Engineer: The target is a bacterial FHA domain-containing protein, possibly just one domain of it: MSFVYCPECGFQNPESANYCSKCGALLVKDEGGAETTQTYTPEEITDEEGPLDDIAAEGPALVVRSGGGRAGEHFIPQGDRTTIGRSPDNDIFLDDVTVSRKHAVVLQSGGELRIEDLGSLNGTFVNRRRIDAATRLESGDEVQIGKYRLSFISK

The starting design is a 94-residue minibinder: SRMERLLREFTAAAKAYRDAVENSDRVPEIRISYALDDVSQAGQKVRREARRLGDERIVEAQERLFAELRALQFDPALRPEMARLMFEFIRFAQ

Here is the predicted structure of the unmutated complex.
């Protein structure tokens, strides 16, 4: 039996399916290598500190500074392990071709947060340095994952 | 051995990528992208095991491969060259 994979979420569908059973996206026949993502969005928020202070009061957070037209979104890691990637199955879903399906993970232990790259092609960067091992995050650190630039904020 | 298994897994991922590229007129872009993700994840496991074993020759070759893949990844015309580089690494590592 042949399969087709959803261009939006990657879910495996029967070849005859017209719509993805997981996300509802139209399954498109390839007419010449159609692109799965759009080409451009403006991405950056200003260096305003007020909203970041409110977010930090709720506990550790990752805040989108730019990427995917999603500047201003924030994510609060829950539990010991928070996954980041292009697949909707991740706890932090970053939908862009520059982000690997399973890109990175945030690990929390003893009040310390670390980030680890899960084998991504484009790498995970903390403060403009590519990481190759689990790396402690401190408030104000910049995290780059594909085109997404995030700030780690904590009290 | 564990390294032999990881190299077989990398080879399988590289073959899947090459096959997707060779059939790119019938394969969605997301599938090609996911095949490349699989190569990347398998290559990272090979690098980690090579590092654990102290095989700096394989560590350096894997790092060179991935630097090249990063440089070429956004030009569809260069996908065959990316596949060629994967198989060049496979031959080197065996």
């Amino acid at each position: 039996m042949s399969f087709v994979y959803c261009p939006e979420c990657g879910f495996q569908n029967p070849e005859s399916a017209n719509y993805c059973s997981k996300c509802g996206a139209l399954l498109v026949k390839d007419e010449g290598g159609a692109e799965t993502t759009q080409t451009y969005t403006p991405e950056e928020i200003t260096d305003e500190e007020g909203p970041l202070d409110d977010i930090a009061a709720e506990g550790p957070a990752l805040v989108v500074r730019s990427g995917g037209g999603r500047a201003g979104e924030h994510f609060i890691p829950q539990g010991d392990r928070t996954t980041i990637g292009r697949s909707p199955d991740n706890d932090i879903f970053l939908d862009d071709v520059t982000v690997s399906r399973k890109h990175a993970v945030v690990l929390q232990s003893g009040g310390e947060l670390r980030i680890e790259d899960l084998g991504s092609l484009n790498g995970t960067f903390v403060n403009r340095r590519r990481i190759d091992a689990a790396t402690r995050l401190e408030s104000g650190d910049e995290v780059q994952i594909g085109k997404y630039r995030l700030s780690f904020i904590s009290k | 051995s564990r390294m032999e298994r990881l190299l077989r897994e990398f080879t399988a991922a590289a073959k899947a990528y090459r096959d997707a590229v060779e059939n790119s007129d019938r394969v969605p872009e997301i599938r090609i992208s996911y095949a490349l993700d699989d190569v990347s994840q398998a290559g990272q496991k090979v690098r980690r095991e090579a590092r654990r074993l102290g095989d700096e020759r394989i560590v350096e070759a894997q790092e060179r491969l991935f630097a090249e893949l990063r440089a070429l990844q956004f030009d569809p015309a260069l996908r065959p060259e990316m596949a060629r580089l994967m198989f060049e690494f496979i031959r080197f590592a065996q």

Where do they meet?

Analyst: Every structure and binding effect discussed here comes from computation, with nothing measured at the bench. The site consists mostly of target loops. On binder helix 2, S33 and D37 engage target R86, while Y34 and D38 engage target R101. Binder S40 hydrogen-bonds to the backbone of target G119, S120 and L121. That leucine also lies against binder L36 and, from helix 3, F66, R70 and Q73.

Engineer: What does S40M do to the binder?

Analyst: It ranks far worse. Methionine is larger than serine and has no hydroxyl to offer the backbone of target G119 to L121. The model cannot place this variant reliably, so crowding and lost hydrogen bonds are only inferred causes.

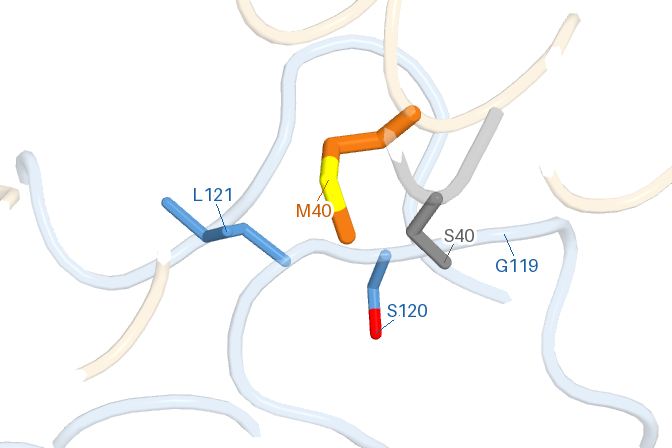
S40M beside target G119, S120 and L121, with the old side chain gray, the new one orange and target residues blue. In every panel, a dashed line is a polar contact in that particular model; the description keeps to bonds found in a majority of the models.

Engineer: What about S40V together with D25E?

Analyst: Predicted affinity is lower than for the starting design. Binder position 25, in a loop, makes no lasting contact either way. V40 still rests against target L121 but loses the backbone hydrogen bonds. That loss is the likelier cause, though the two changes are not separated.

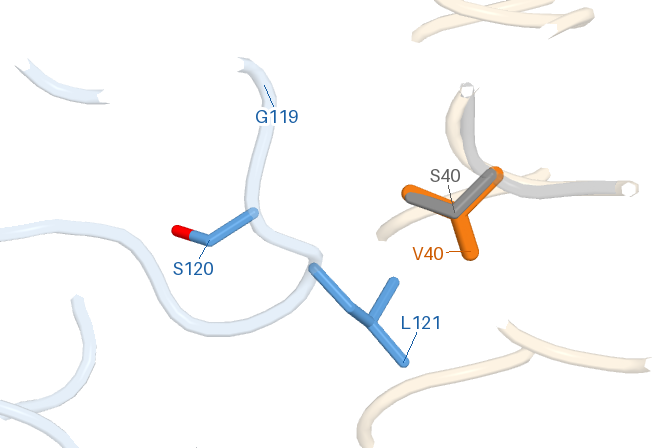
S40V near target G119, S120 and L121, with the old binder laid onto the new pose.

Engineer: And I30R?

Analyst: It ranks about the same, so the starting design stays. I30, on helix 2, only grazes target R86, and arginine finds no steady partner. Elsewhere, binder R70 gains a hydrogen bond to the target S21 backbone and binder A71 meets target P14, without net benefit.

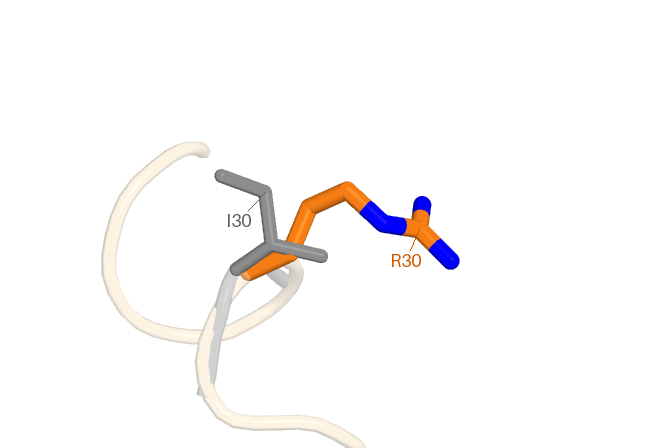
I30R, with the old binder laid onto the new pose and no target residue near enough to draw.

Engineer: How does S40Y fare?

Analyst: By the model, it is far less likely to bind, and no dependable pose emerges. Tyrosine has a hydroxyl, but at the end of a bulky ring, which probably cannot fit where serine meets the target backbone.

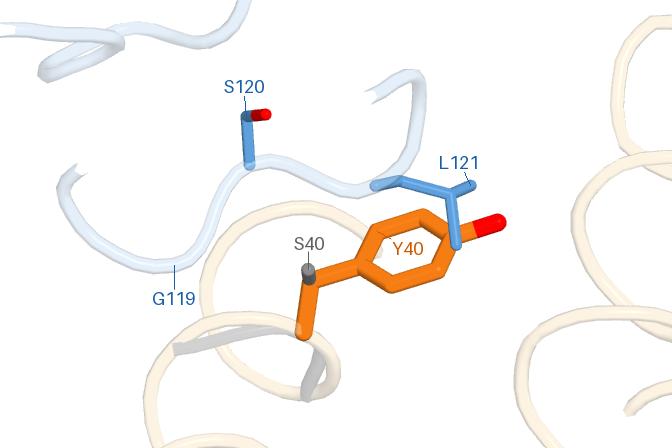
S40Y laid onto the earlier design's pose, beside target G119, S120 and L121.

Engineer: What happens with D38I?

Analyst: The variant ranks worse. D38 forms a salt bridge with target R101, whereas isoleucine holds no steady contact, and the pose shifts. A hydrocarbon cannot balance arginine's positive charge, which plausibly explains the loss.

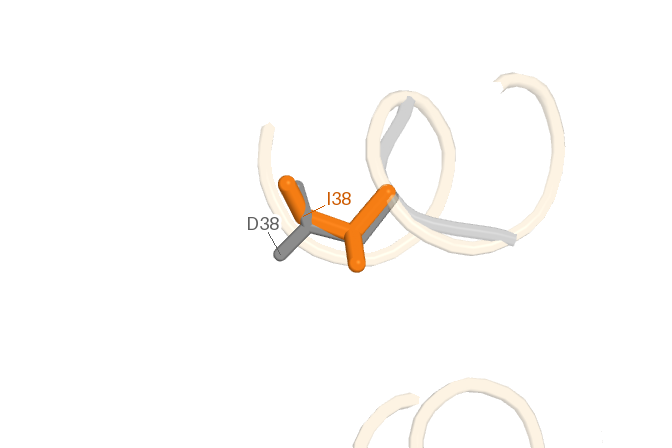
D38I, with the old binder laid onto the new pose and no target residue within drawing range.

Engineer: And Y34D with Q44H?

Analyst: Predicted affinity is higher, and this becomes the best design so far. Tyrosine simply leans on target R101. D34 keeps that contact, forms salt bridges with target R86 and R101, and hydrogen-bonds to R101 through its own backbone. Farther along helix 2, H44 sits against target G119 as glutamine does. The pose shifts, and binder S33 loses its hydrogen bond to R86. The new charge pairing is an attractive explanation, but neither change is tested alone.

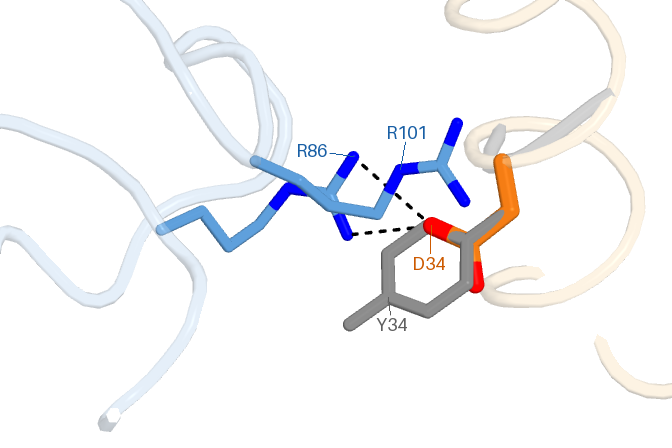
Y34D with target R86 and R101, the old binder laid onto the new pose.

Engineer: With both carried forward, what does D37Y do?

Analyst: It ranks far worse. In the best design so far, D37 hydrogen-bonds to target S100 and the R101 backbone, and pairs with R101's charge. With tyrosine, the model finds no trustworthy arrangement. A large neutral ring presumably cannot serve that compact polar network.

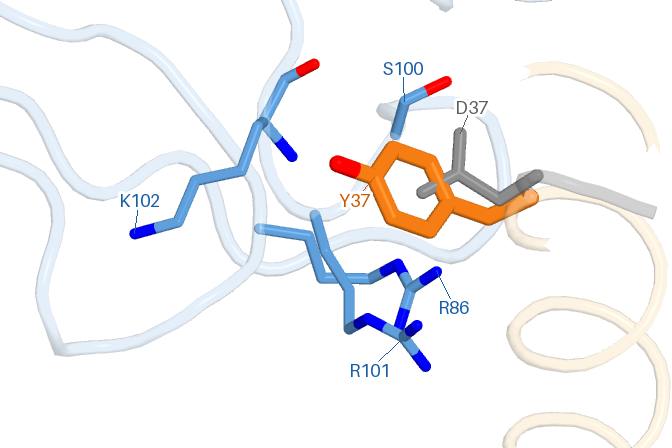
D37Y among target R86, S100, R101 and K102.

Engineer: And D37N?

Analyst: Predicted affinity is lower. Asparagine still touches target S100 but loses aspartate's hydrogen bonds and salt bridge. Binder D34 also loses its backbone hydrogen bond to target R101, although binder S33 regains its bond to target R86. Since the side chain's size hardly changes, the carboxylate itself seems to matter.

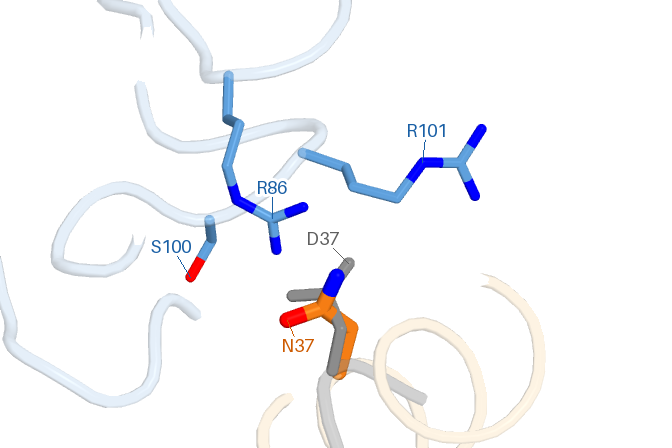
D37N beside target R86, S100 and R101.

Engineer: What about I30L with R70K?

Analyst: That pair is far less likely to bind, by the model. I30 now rests against target R86, which leucine only brushes. On helix 3, K70 keeps arginine's contact with target L121, loses target N122, and remains near the like charge of target R130. These modest differences do not fully explain so large a drop, and neither change can be singled out.

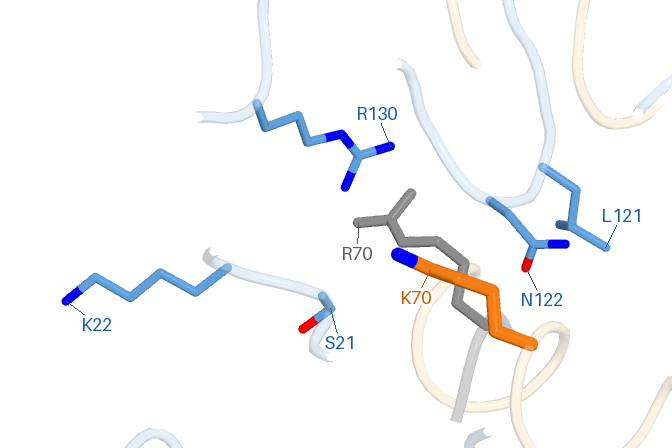
R70K with target S21, K22, L121, N122 and R130.

Engineer: How does F66K compare?

Analyst: It ranks better and becomes the best design so far. Lysine, on helix 3, lies against target L121 as phenylalanine does, probably using the hydrocarbon part of its chain. The gains appear on helix 2, where binder Q41 meets target G119 and binder H44 meets target L118. Removing the ring may let that helix settle closer.

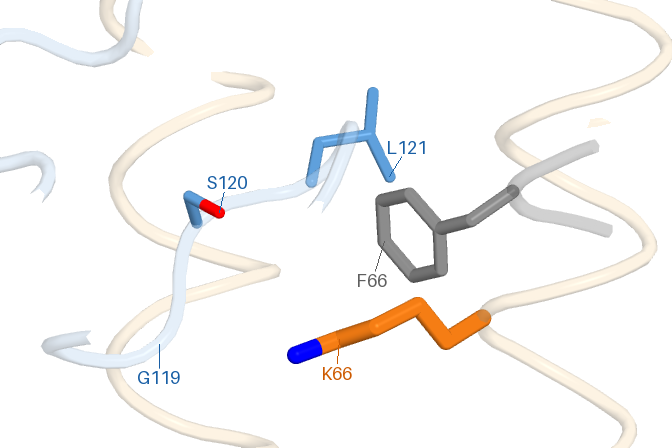
F66K near target G119, S120 and L121.

Engineer: Keeping K66, what do S33D and F74L do together?

Analyst: Predicted affinity is lower. Binder position 33 trades a glancing contact with target R86 for contact with target V97. In the loop after helix 3, F74 lies against target P14 and T98, whereas leucine meets target N18 instead. Either a charge beside nonpolar valine or the loss of the ring's contacts could be responsible.

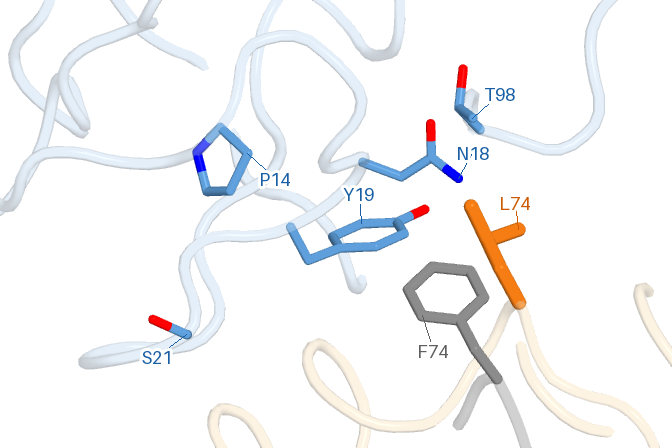
F74L with target P14, N18, Y19, S21 and T98.

Engineer: What does S40M do in this newer background?

Analyst: It ranks far worse than the best design so far. Methionine touches target L121 but loses serine's hydrogen bonds to the G119 and L121 backbone. The pose shifts: binder I30 reaches target V97, while binder D37 and F74 no longer nestle against target R101 and T98, respectively. Extra bulk here appears to disturb the wider interface.

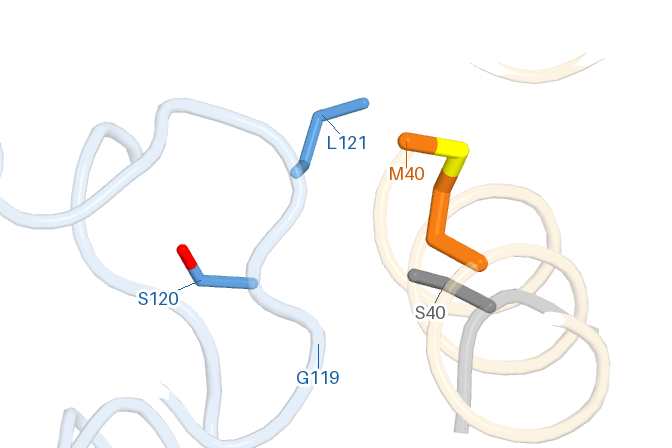
S40M next to target G119, S120 and L121.

Engineer: And D34E?

Analyst: The model finds it less likely to bind. Glutamate keeps the backbone hydrogen bond and close contact with target R101, but loses the salt bridges to R86 and R101. Binder S33 and D37 pick up target R86, and D37 loses its hydrogen bond to target S100. The charge is unchanged, so the extra length probably misplaces it.

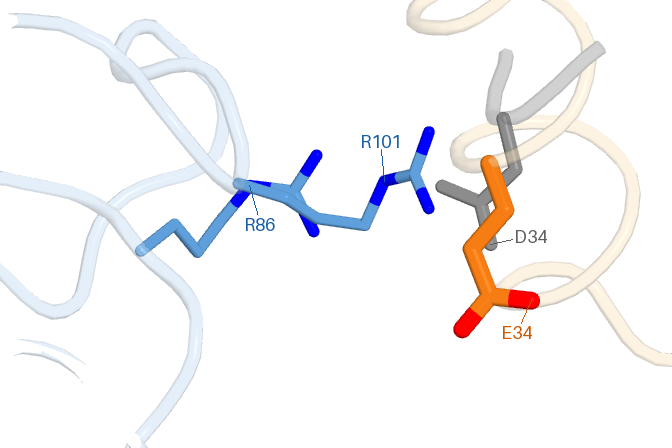
D34E beside target R86 and R101.

Engineer: What about S33I?

Analyst: Predicted affinity is higher, making this the best design so far. Serine only skims target R86, whereas isoleucine settles against target V97. Two branched nonpolar side chains can shield each other from water, a likely source of the gain. Aspartate, in the earlier paired variant, also reaches V97 but cannot offer that match.

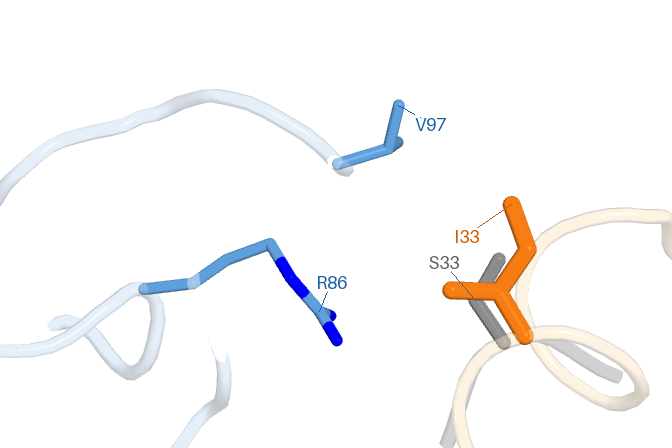
S33I with target R86 and V97.

Engineer: With I33 retained, how does A71I do?

Analyst: Predicted affinity is essentially unchanged, so alanine stays. A71, on helix 3, grazes target F11 and Q12, while isoleucine rests on target P14. Binder F74 gains target S16 and A17 but gives up T98. The gains and losses may cancel.

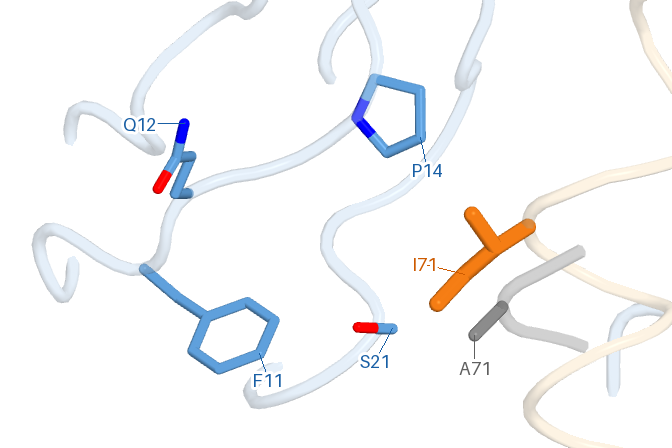
A71I near target F11, Q12, P14 and S21.

Engineer: And D34L?

Analyst: The variant ranks far worse. Leucine preserves the backbone hydrogen bond and contact with target R101, but cannot form salt bridges with R86 or R101. Glutamate loses those bridges too at a smaller cost, suggesting that negative charge near these arginines helps even without direct pairing.

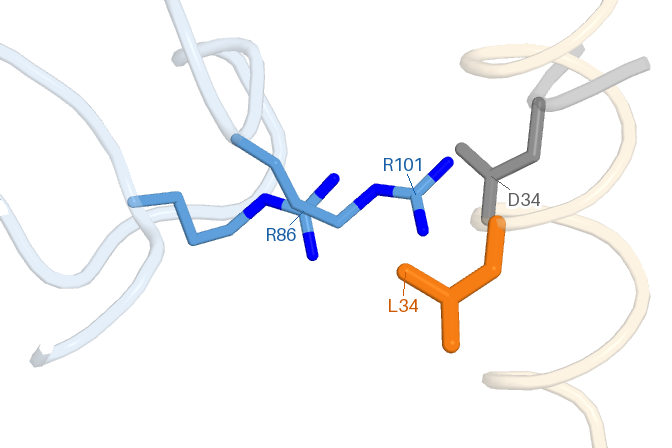
D34L beside target R86 and R101.

Engineer: What do R70Y and L72Y do together?

Analyst: They make binding less likely, by the model. R70 hydrogen-bonds to the target L121 backbone and lies against L121 and N122. Y70 keeps N122 and adds target S21, but lets go of L121. Also on helix 3, position 72 goes from no steady contact to touching target M1 and P14. Binder A71 meets P14 too, and binder K66 comes near the like charge of target R130. The lost L121 interactions or that repulsion may outweigh the additions, but the changes are not separated.

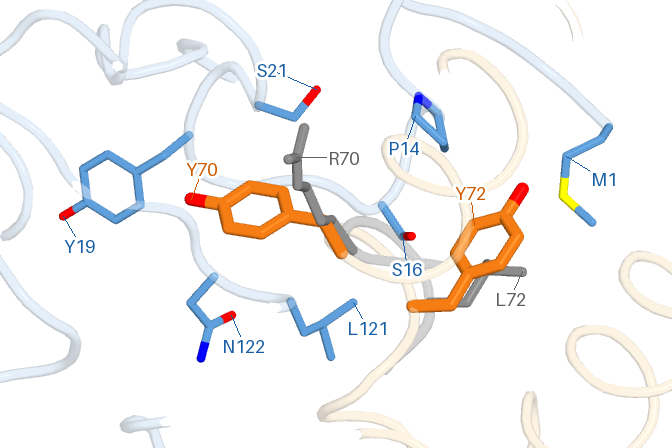
R70Y and L72Y with target M1, P14, S16, Y19, S21, L121 and N122, the old binder laid onto the new pose.

Engineer: How about R47H?

Analyst: It ranks about level, and arginine stays. R47, on helix 2, forms a salt bridge with target D132, while histidine has no lasting partner. That bridge apparently adds little, perhaps because water competes for both charges.

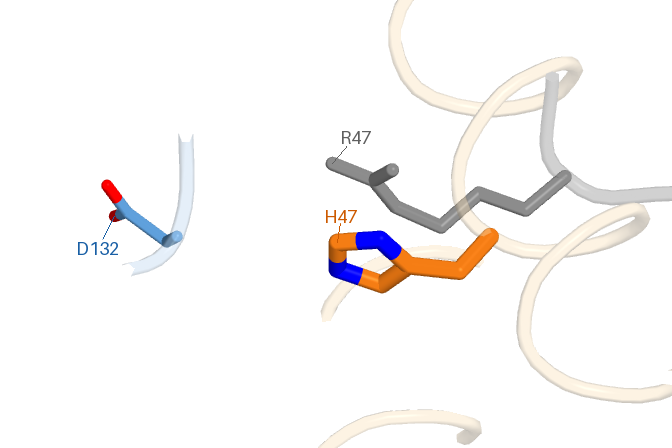
R47H with target D132.

Engineer: Which design is best overall?

Analyst: The one carrying S33I, Y34D, Q44H and F66K. It ranks far better than the start, and the model is confident of its interface. Its sequence is: SRMERLLREFTAAAKAYRDAVENSDRVPEIRIIDALDDVSQAGHKVRREARRLGDERIVEAQERLKAELRALQFDPALRPEMARLMFEFIRFAQ

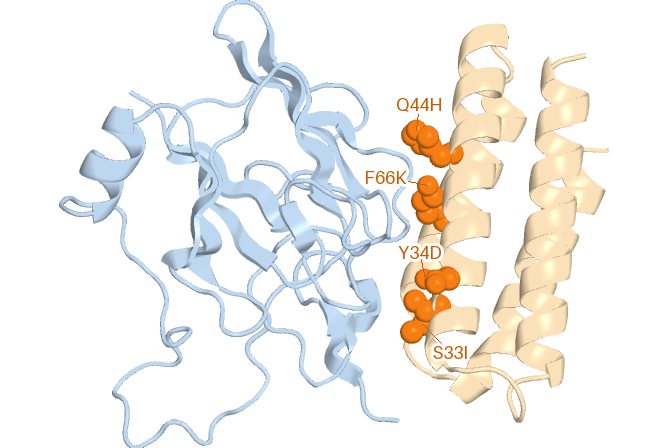
The whole final complex, with the target pale blue, the binder pale orange and side chains that differ from the start as orange spheres.

Engineer: So what does this target want from a binder?

Analyst: The predictions favor an acidic patch on helix 2 facing target R86 and R101, with aspartate at binder positions 34, 37 and 38. Even glutamate at 34 or asparagine at 37 lowers predicted affinity. Next to that patch, they favor nonpolar isoleucine at 33 against target V97, and a small serine at 40 to hydrogen-bond with the backbone of target G119 to L121.

Binder L36, R70 and Q73 surround target L121, and binder F74 covers target F3, P14 and T98. Keeping R70 and F74 looks prudent, though that evidence comes from paired changes, and L36 and Q73 are untested. Lysine is favored over phenylalanine at 66, possibly indirectly, since it is not among the final design's contacts. The single changes tried at 30, 47 and 71 make little difference.

The predictions argue against larger side chains at 40, a ring at 37, and hydrocarbons in place of the acids at 34 and 38. They favor matching each side chain's length and chemistry to its partner over simply adding contacts.